Point mutations in a minibinder against a bS18-alanine N-acetyltransferase

A tryptophan, its broad indole ring projecting from a helix, marks the site studied here on the [ribosomal protein bS18]-alanine N-acetyltransferase of Sporichthyaceae. Another pair of tryptophans lies nearby. The binder is a helical protein of 71 residues. All structures and binding effects described here come from computation, not from measurement.

Target sequence: MELRPVRWWDIEELTGIEAVLFGVDAWTAETFWGELAGIPATRWYRAAVEGEEIVGYVGLAAIEGTGDVQTIAVRHDHQGTGLGGVLLGELLTQAQNAGCSEVLLEVRADNTAAIALYRRRDFVQIAERPQYYQDGVAALIMRREMSG

Starting binder sequence: SLFETFLAVPKLFMKKAKEYEDDPRLQEAVRVMILNYFEQAEEGNDDMTLEEMKEMMTAVLKEHGLEDIVQ

Computed backbone of the complex, before any changes:
Amino acid sequence: MELRPVRWWDIEELTGIEAVLFGVDAWTAETFWGELAGIPATRWYRAAVEGEEIVGYVGLAAIEGTGDVQTIAVRHDHQGTGLGGVLLGELLTQAQNAGCSEVLLEVRADNTAAIALYRRRDFVQIAERPQYYQDGVAALIMRREMSG
Amino acid sequence: SLFETFLAVPKLFMKKAKEYEDDPRLQEAVRVMILNYFEQAEEGNDDMTLEEMKEMMTAVLKEHGLEDIVQ
């Protein structure tokens, strides 16, 4: 398994994974293309690859000392293997390298596995947005303080 | 849609473009193509043809020294 930069020719595969994992909340191809326009100035994207297949991906926006986890995803057949933690760790390393003082993310309140992962990596819930997702689930806003 | 027209053109170049995946000229050319697309979308230019989109992207590739990709 290898981590490499996301390229525009990956976007079709990414949208396929997005649709399976996130349904109506899935990012569109146009959203991914827009993110690529920010590389390397404000965006950093990596794919986890086994052979020719993308099995996970992660994207950071880093602007004026604030990092945002734009997306982090692991294909169903690779969930529960520690890959989510690997991807988050790589993103946090990049946020440190980019000089971020904090990293923020949004997560479904019912995604207990993701929330547990984030808490183990020192993210703390700082807010909640009720009925944020289309099915009425709240979003938790979580923040990690980055050490200088 | 304008986005569907946009999408069709990179697929034509994909195989050759992969030969340049580590070339910073390709990353910059792609950034310019994306920014041009969003400018057209903001201006409401929904009637750009596939040929017009291909001409725009080809010009960007040539400006960045990547004319081999458009072969």

Each round makes one mutation in the current lead, the best design up to that point, and compares the result with it. Target residues are always identified as such; all others belong to the binder.

Round 1 puts glutamate in place of Met14, which lies in the first helix against target Trp8 and Trp9. The mutation is predicted to tighten the binder's hold and is carried forward. Glu14 touches only target Trp9, while Leu26 gains contact with target Trp8. A polar side chain may suit this position better, leaving that ring to a hydrophobic neighbour.

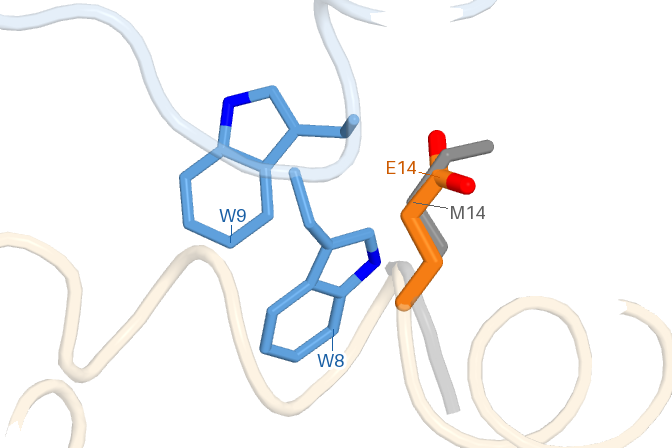
Glutamate in place of Met14 beside target Trp8 and Trp9, with the old side chain gray, the new one orange and target residues blue. Each close-up shows one of several predicted models, with close polar atoms joined by dashes; a bond that most other predictions lack is treated as absent in the text.

Round 2 tests glutamate in place of Leu7, a first-helix residue resting on target Trp33. After this mutation the binder is predicted to bind more tightly, and the design becomes the current lead. Glu7 only grazes target Ala29 and Trp33, so the contacts do not explain the gain.

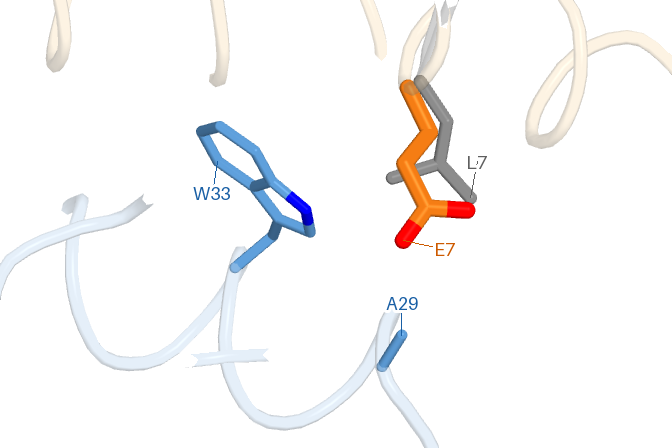
Glutamate in place of Leu7, near target Ala29 and Trp33.

Round 3 introduces asparagine in place of Ile34, which reaches from the second helix to target Trp33, Leu36 and Ala37. In the prediction this hurts binding greatly, and Ile34 stays. The mutant cannot be placed reliably on the target, so its contacts are unknown. A polar amide is presumably a poor match for this hydrophobic patch.

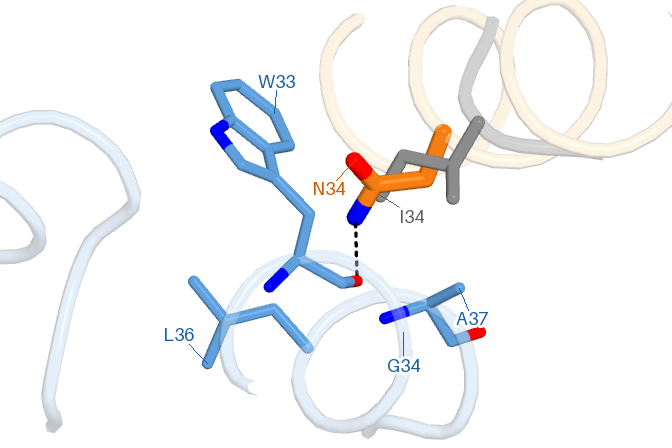
Asparagine in place of Ile34, with target Trp33, Gly34, Leu36 and Ala37.

Round 4 places leucine in place of Gln27, a second-helix residue that touches target Ile39 and hydrogen-bonds to the backbone of target Leu36 and Ile39. The modelled complex is about as stable as before, and Gln27 is kept. Leu27 gives up the hydrogen bonds but lies against target Ile39 and Pro40, perhaps an even trade of polar for nonpolar contact.

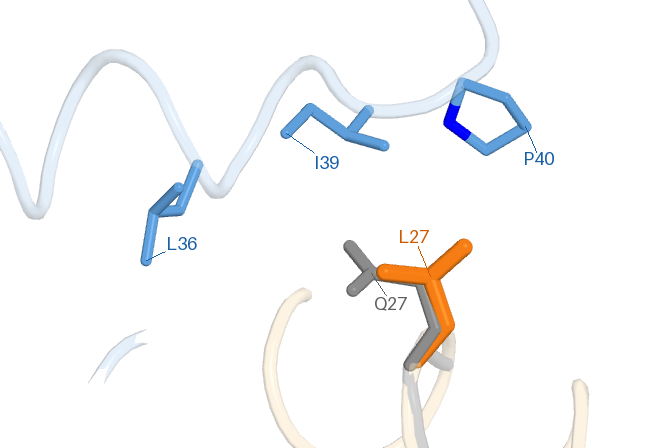
Leucine in place of Gln27, with target Leu36, Ile39 and Pro40.

Round 5 examines asparagine in place of Lys18, which lies along target Trp9 from the first helix. With this mutation, binding is expected to weaken sharply, so the lead is unchanged. Asn18 still touches target Trp9, and Glu14 gains target Trp8. However, Leu26 leaves that ring, and the backbone hydrogen bonds linking Glu21 to target Arg7 and Gln27 to target Leu36 disappear. A long, positively charged side chain may be needed to cover the indole and steady the surrounding contacts.

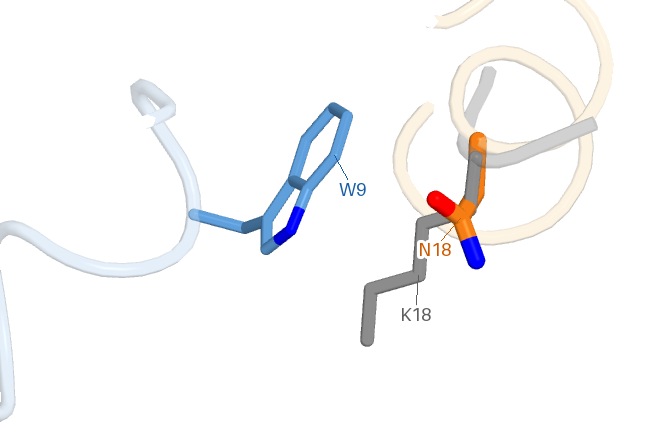
Asparagine in place of Lys18, beside target Trp9.

Round 6 puts methionine in place of Pro10, a first-helix residue touching both target Trp8 and Trp33. Predicted binding is better than that of the current lead, and the mutation is adopted. Met10 keeps both contacts and adds a backbone hydrogen bond with target Trp8. Glu7 now hydrogen-bonds to target Trp33, although Gln27 loses its bond to target Leu36. Flexible methionine plausibly fits between the rings better, and removing proline may also make the helix more regular.

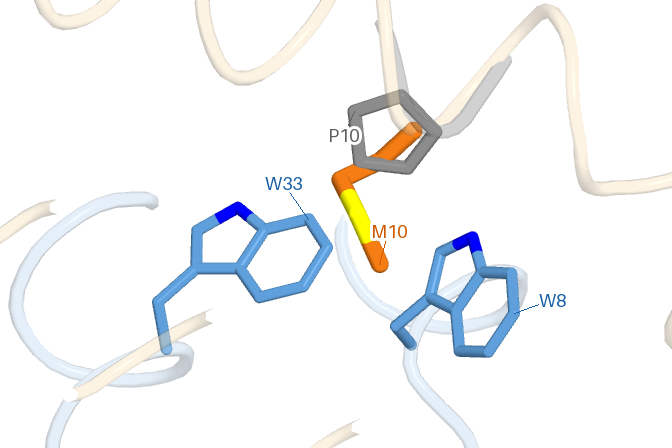
Methionine in place of Pro10, with target Trp8 and Trp33.

Round 7 tests valine in place of Ala17, which meets target Trp8 from the first helix. The modelled grip is looser, and Ala17 is retained. Val17 touches target Trp8 and Trp9, and Glu14 also reaches target Trp8, but Leu26 loses that ring and the hydrogen bonds of Glu7 and Met10 vanish. The branched side chain probably crowds a space suited to a methyl group.

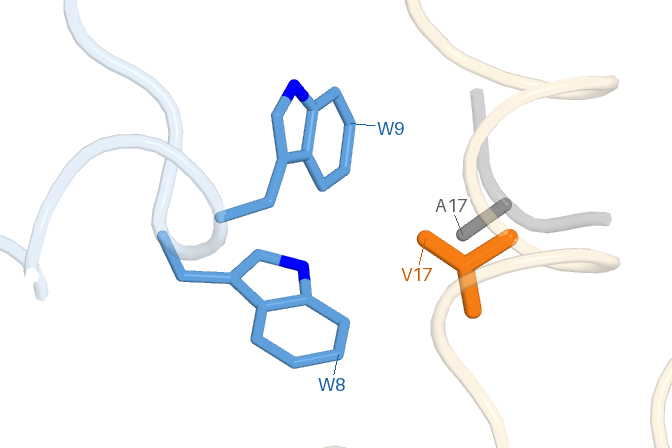
Valine in place of Ala17, with target Trp8 and Trp9.

Round 8 introduces arginine in place of Lys18, the residue lying along target Trp9. The binder is expected to bind as before, and lysine stays. Arg18 rests on the same ring. Unlike asparagine, both residues are long and cationic, which suits an aromatic face, though these variants do not separate length from charge.

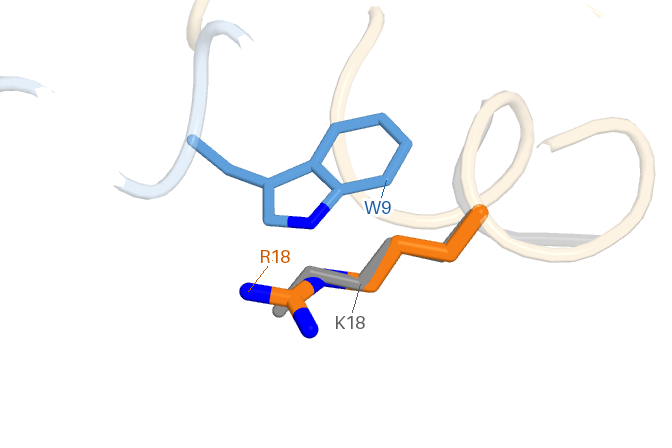
Arginine in place of Lys18, beside target Trp9.

Round 9 examines leucine in place of Glu21, a loop residue that touches target Trp9 and makes a backbone hydrogen bond with target Arg7. This neither helps nor hurts predicted binding and is not adopted. Leu21 preserves both interactions and also leans on target Arg7. A bond through the main chain needs no particular side chain, which may explain the tolerance.

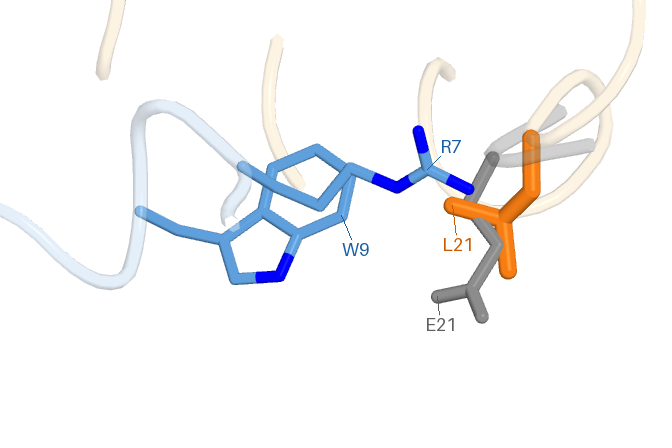
Leucine in place of Glu21, with target Arg7 and Trp9.

Round 10 puts tyrosine in place of Phe3, which covers target Ala29, Glu30 and Trp33 near the start of the first helix. The computed stability of the complex is essentially unchanged, and Phe3 remains. Tyr3 keeps these contacts and hydrogen-bonds to target Trp33, while Glu7 stops doing so; one bond may simply replace the other. Phe38 also reaches that ring and Lys11 forms a salt bridge with target Glu12, to no evident benefit.

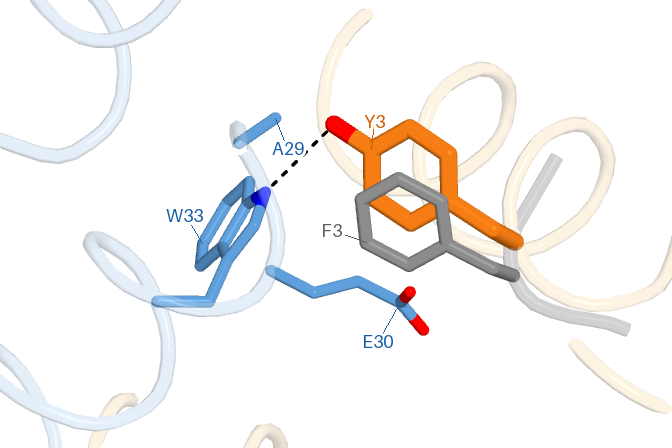
Tyrosine in place of Phe3, with target Ala29, Glu30 and Trp33.

Round 11 tests aspartate in place of Glu14, which touches target Trp9. Binding is expected to stay about the same, so glutamate is kept. Asp14 trades that contact for a hydrogen bond to target Trp8, and Lys11 pairs with target Glu12. The position seems to accept a shorter polar side chain.

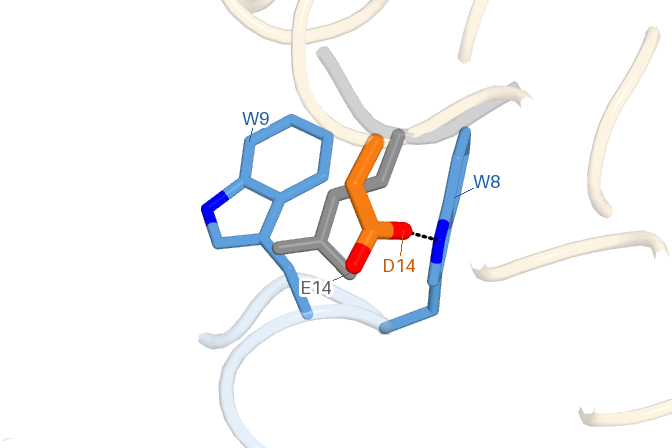
Aspartate in place of Glu14, with target Trp8 and Trp9.

Round 12 introduces methionine in place of Phe3, the ring against target Ala29, Glu30 and Trp33. Predicted binding is on par with the current lead, which stands. Met3 loses target Ala29 but holds the other contacts, suggesting that a sizeable nonpolar group suffices here even without a ring.

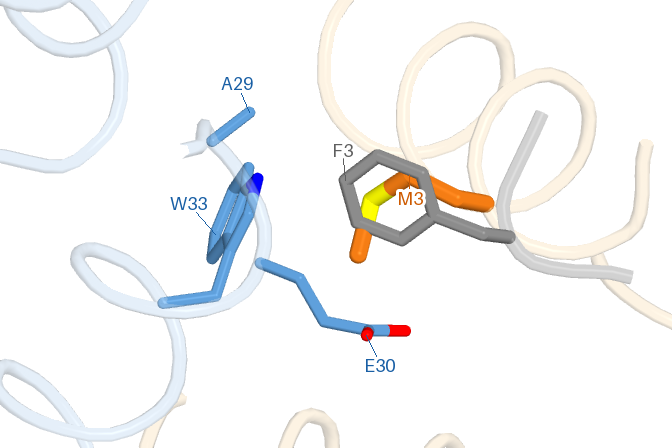
Methionine in place of Phe3, with target Ala29, Glu30 and Trp33.

Round 13 examines isoleucine in place of Val30, a second-helix residue in contact with target Trp8. The predicted hold stays much as it was, and Val30 is retained. Ile30 meets the same ring. Glu21 gains a salt bridge with target Arg7 while Met10 loses its backbone hydrogen bond, changes that may offset each other.

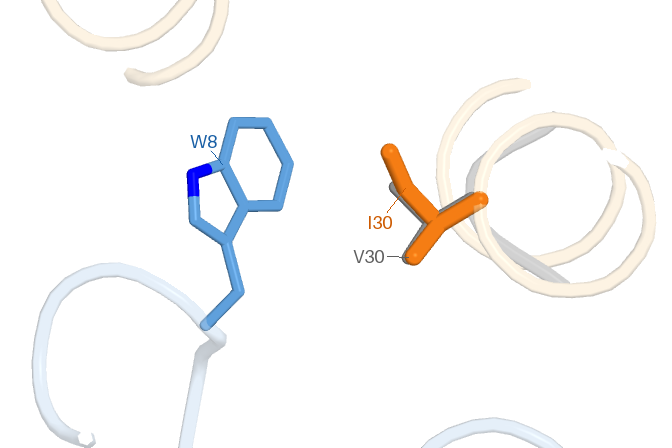
Isoleucine in place of Val30, beside target Trp8.

Round 14 puts glutamine in place of Glu14, next to target Trp9. The binder is predicted to bind about as well as before, and the lead is unchanged. Gln14 keeps the contact, and the salt bridge from Lys11 to target Glu12 appears again. Since glutamate, aspartate and glutamine fare alike, the earlier gain over methionine probably reflects polarity rather than negative charge.

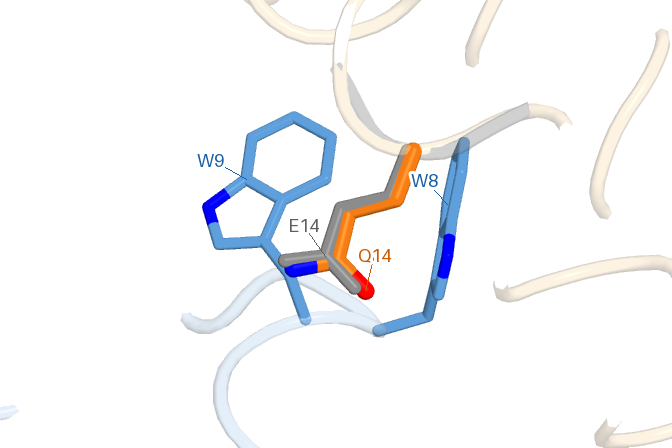
Glutamine in place of Glu14, with target Trp8 and Trp9.

Round 15 tests leucine in place of Phe13, a first-helix residue that only brushes target Trp8. The mutation has no clear effect on computed binding and is set aside. Leu13 is just as peripheral, so the position probably contributes little directly to the interface.

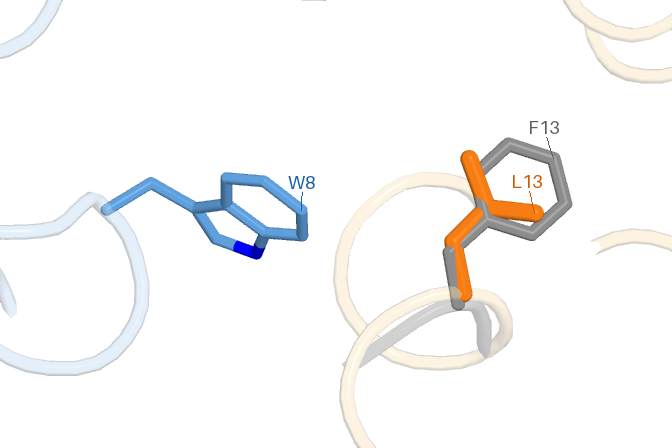
Leucine in place of Phe13, near target Trp8.

Round 16 introduces valine in place of Phe6, whose ring lies against target Trp33 from the first helix. The modelled complex is strongly destabilized, and Phe6 stays. Val6 makes no lasting contact with the target, and Glu7 loses its hydrogen bond to target Trp33, although Gln27 regains its bond to target Leu36. Valine appears too short to reach the indole.

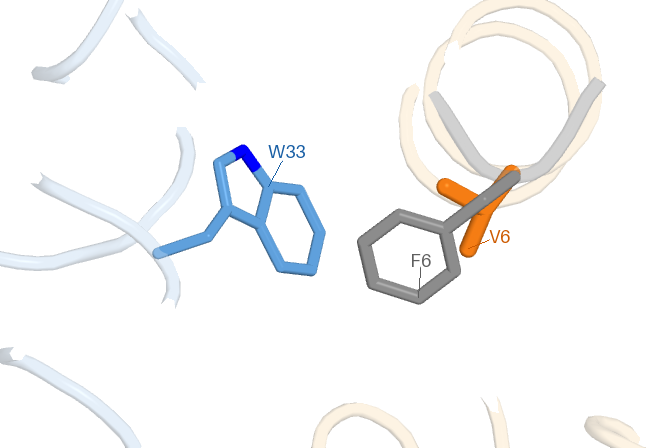
Valine in place of Phe6, near target Trp33.

Round 17 examines leucine in place of Phe6, again at the contact with target Trp33. Binding is expected to weaken, and the mutation is dropped. Leu6 does reach the ring, but the Glu7 hydrogen bond is lost, and Tyr37 and Phe38 no longer rest against target Glu30. Leucine seems to replace only part of the broad, flat surface of phenylalanine.

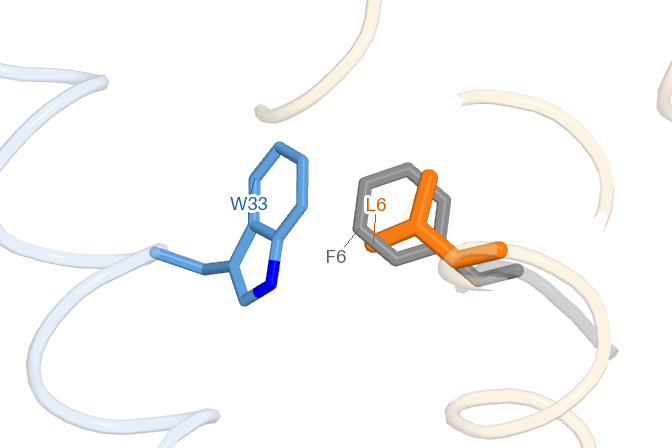
Leucine in place of Phe6, beside target Trp33.

Round 18 puts asparagine in place of Asp22, a loop residue that forms a salt bridge with target Arg7. Predicted binding matches that of the current lead, and Asp22 is kept. Asn22 hydrogen-bonds to the same arginine, so a neutral polar partner appears sufficient.

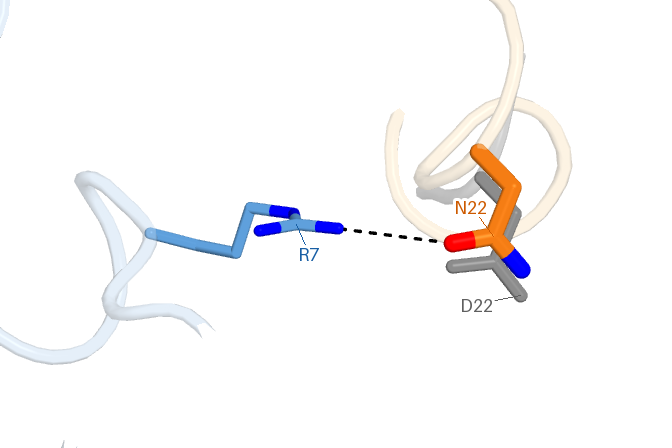
Asparagine in place of Asp22, beside target Arg7.

Round 19 tests arginine in place of Phe6, the aromatic partner of target Trp33. The predicted hold is far looser, and phenylalanine remains. Arg6 touches that ring and forms a salt bridge with target Glu30, and Gln27 regains its bond to target Leu36. Yet Phe3 loses target Trp33, and Phe38 shifts onto it from target Glu30. Together with valine and leucine, this suggests that the position needs a large nonpolar ring, for which an ion pair is no substitute.

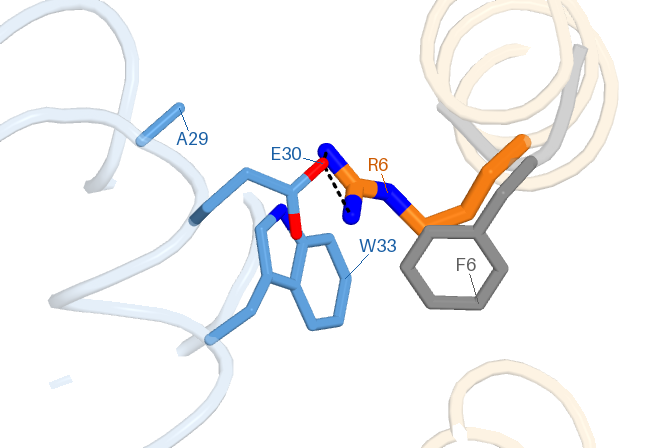
Arginine in place of Phe6, with target Ala29, Glu30 and Trp33.

The best design overall comes from round 6 and carries glutamate in place of Leu7, methionine in place of Pro10 and glutamate in place of Met14. It is predicted to bind far better than the starting design, with a confidently modelled interface.

Final binder sequence: SLFETFEAVMKLFEKKAKEYEDDPRLQEAVRVMILNYFEQAEEGNDDMTLEEMKEMMTAVLKEHGLEDIVQ

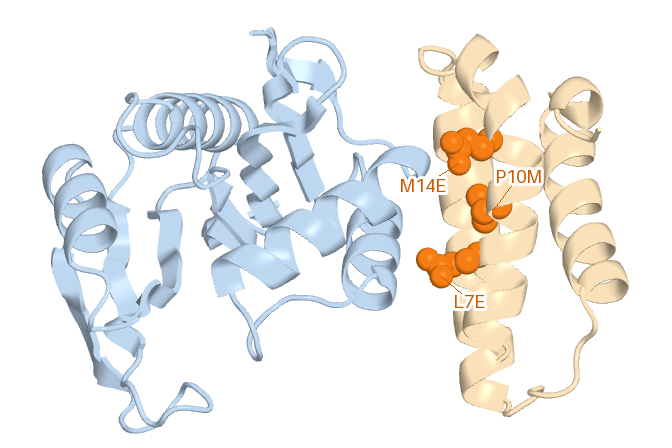
The whole final complex, with the target pale blue, the binder pale orange and the side chains that differ from the start as orange spheres.

The predictions favor a binder that closely covers the target's tryptophans. Around target Trp33, they call for an aromatic ring at binder position 6 and a hydrophobic residue such as isoleucine at 34, with glutamate preferred to leucine at 7. Methionine at 10 spans target Trp33 and Trp8. Around target Trp8 and Trp9, they favor a polar residue at 14, a small one at 17, lysine or arginine at 18, and valine or isoleucine at 30. Leu26, Arg31, Leu35, Tyr37 and Phe38 also line the modelled interface but remain untested, while positions 3, 13, 21, 22 and 27 tolerate the substitutions tried.

The changes to avoid, by these predictions, are a smaller or charged residue at 6, a short polar amide at 18 or 34, and branched bulk at 17. An added salt bridge does not by itself improve predicted binding; the fit around the indole rings appears to matter more.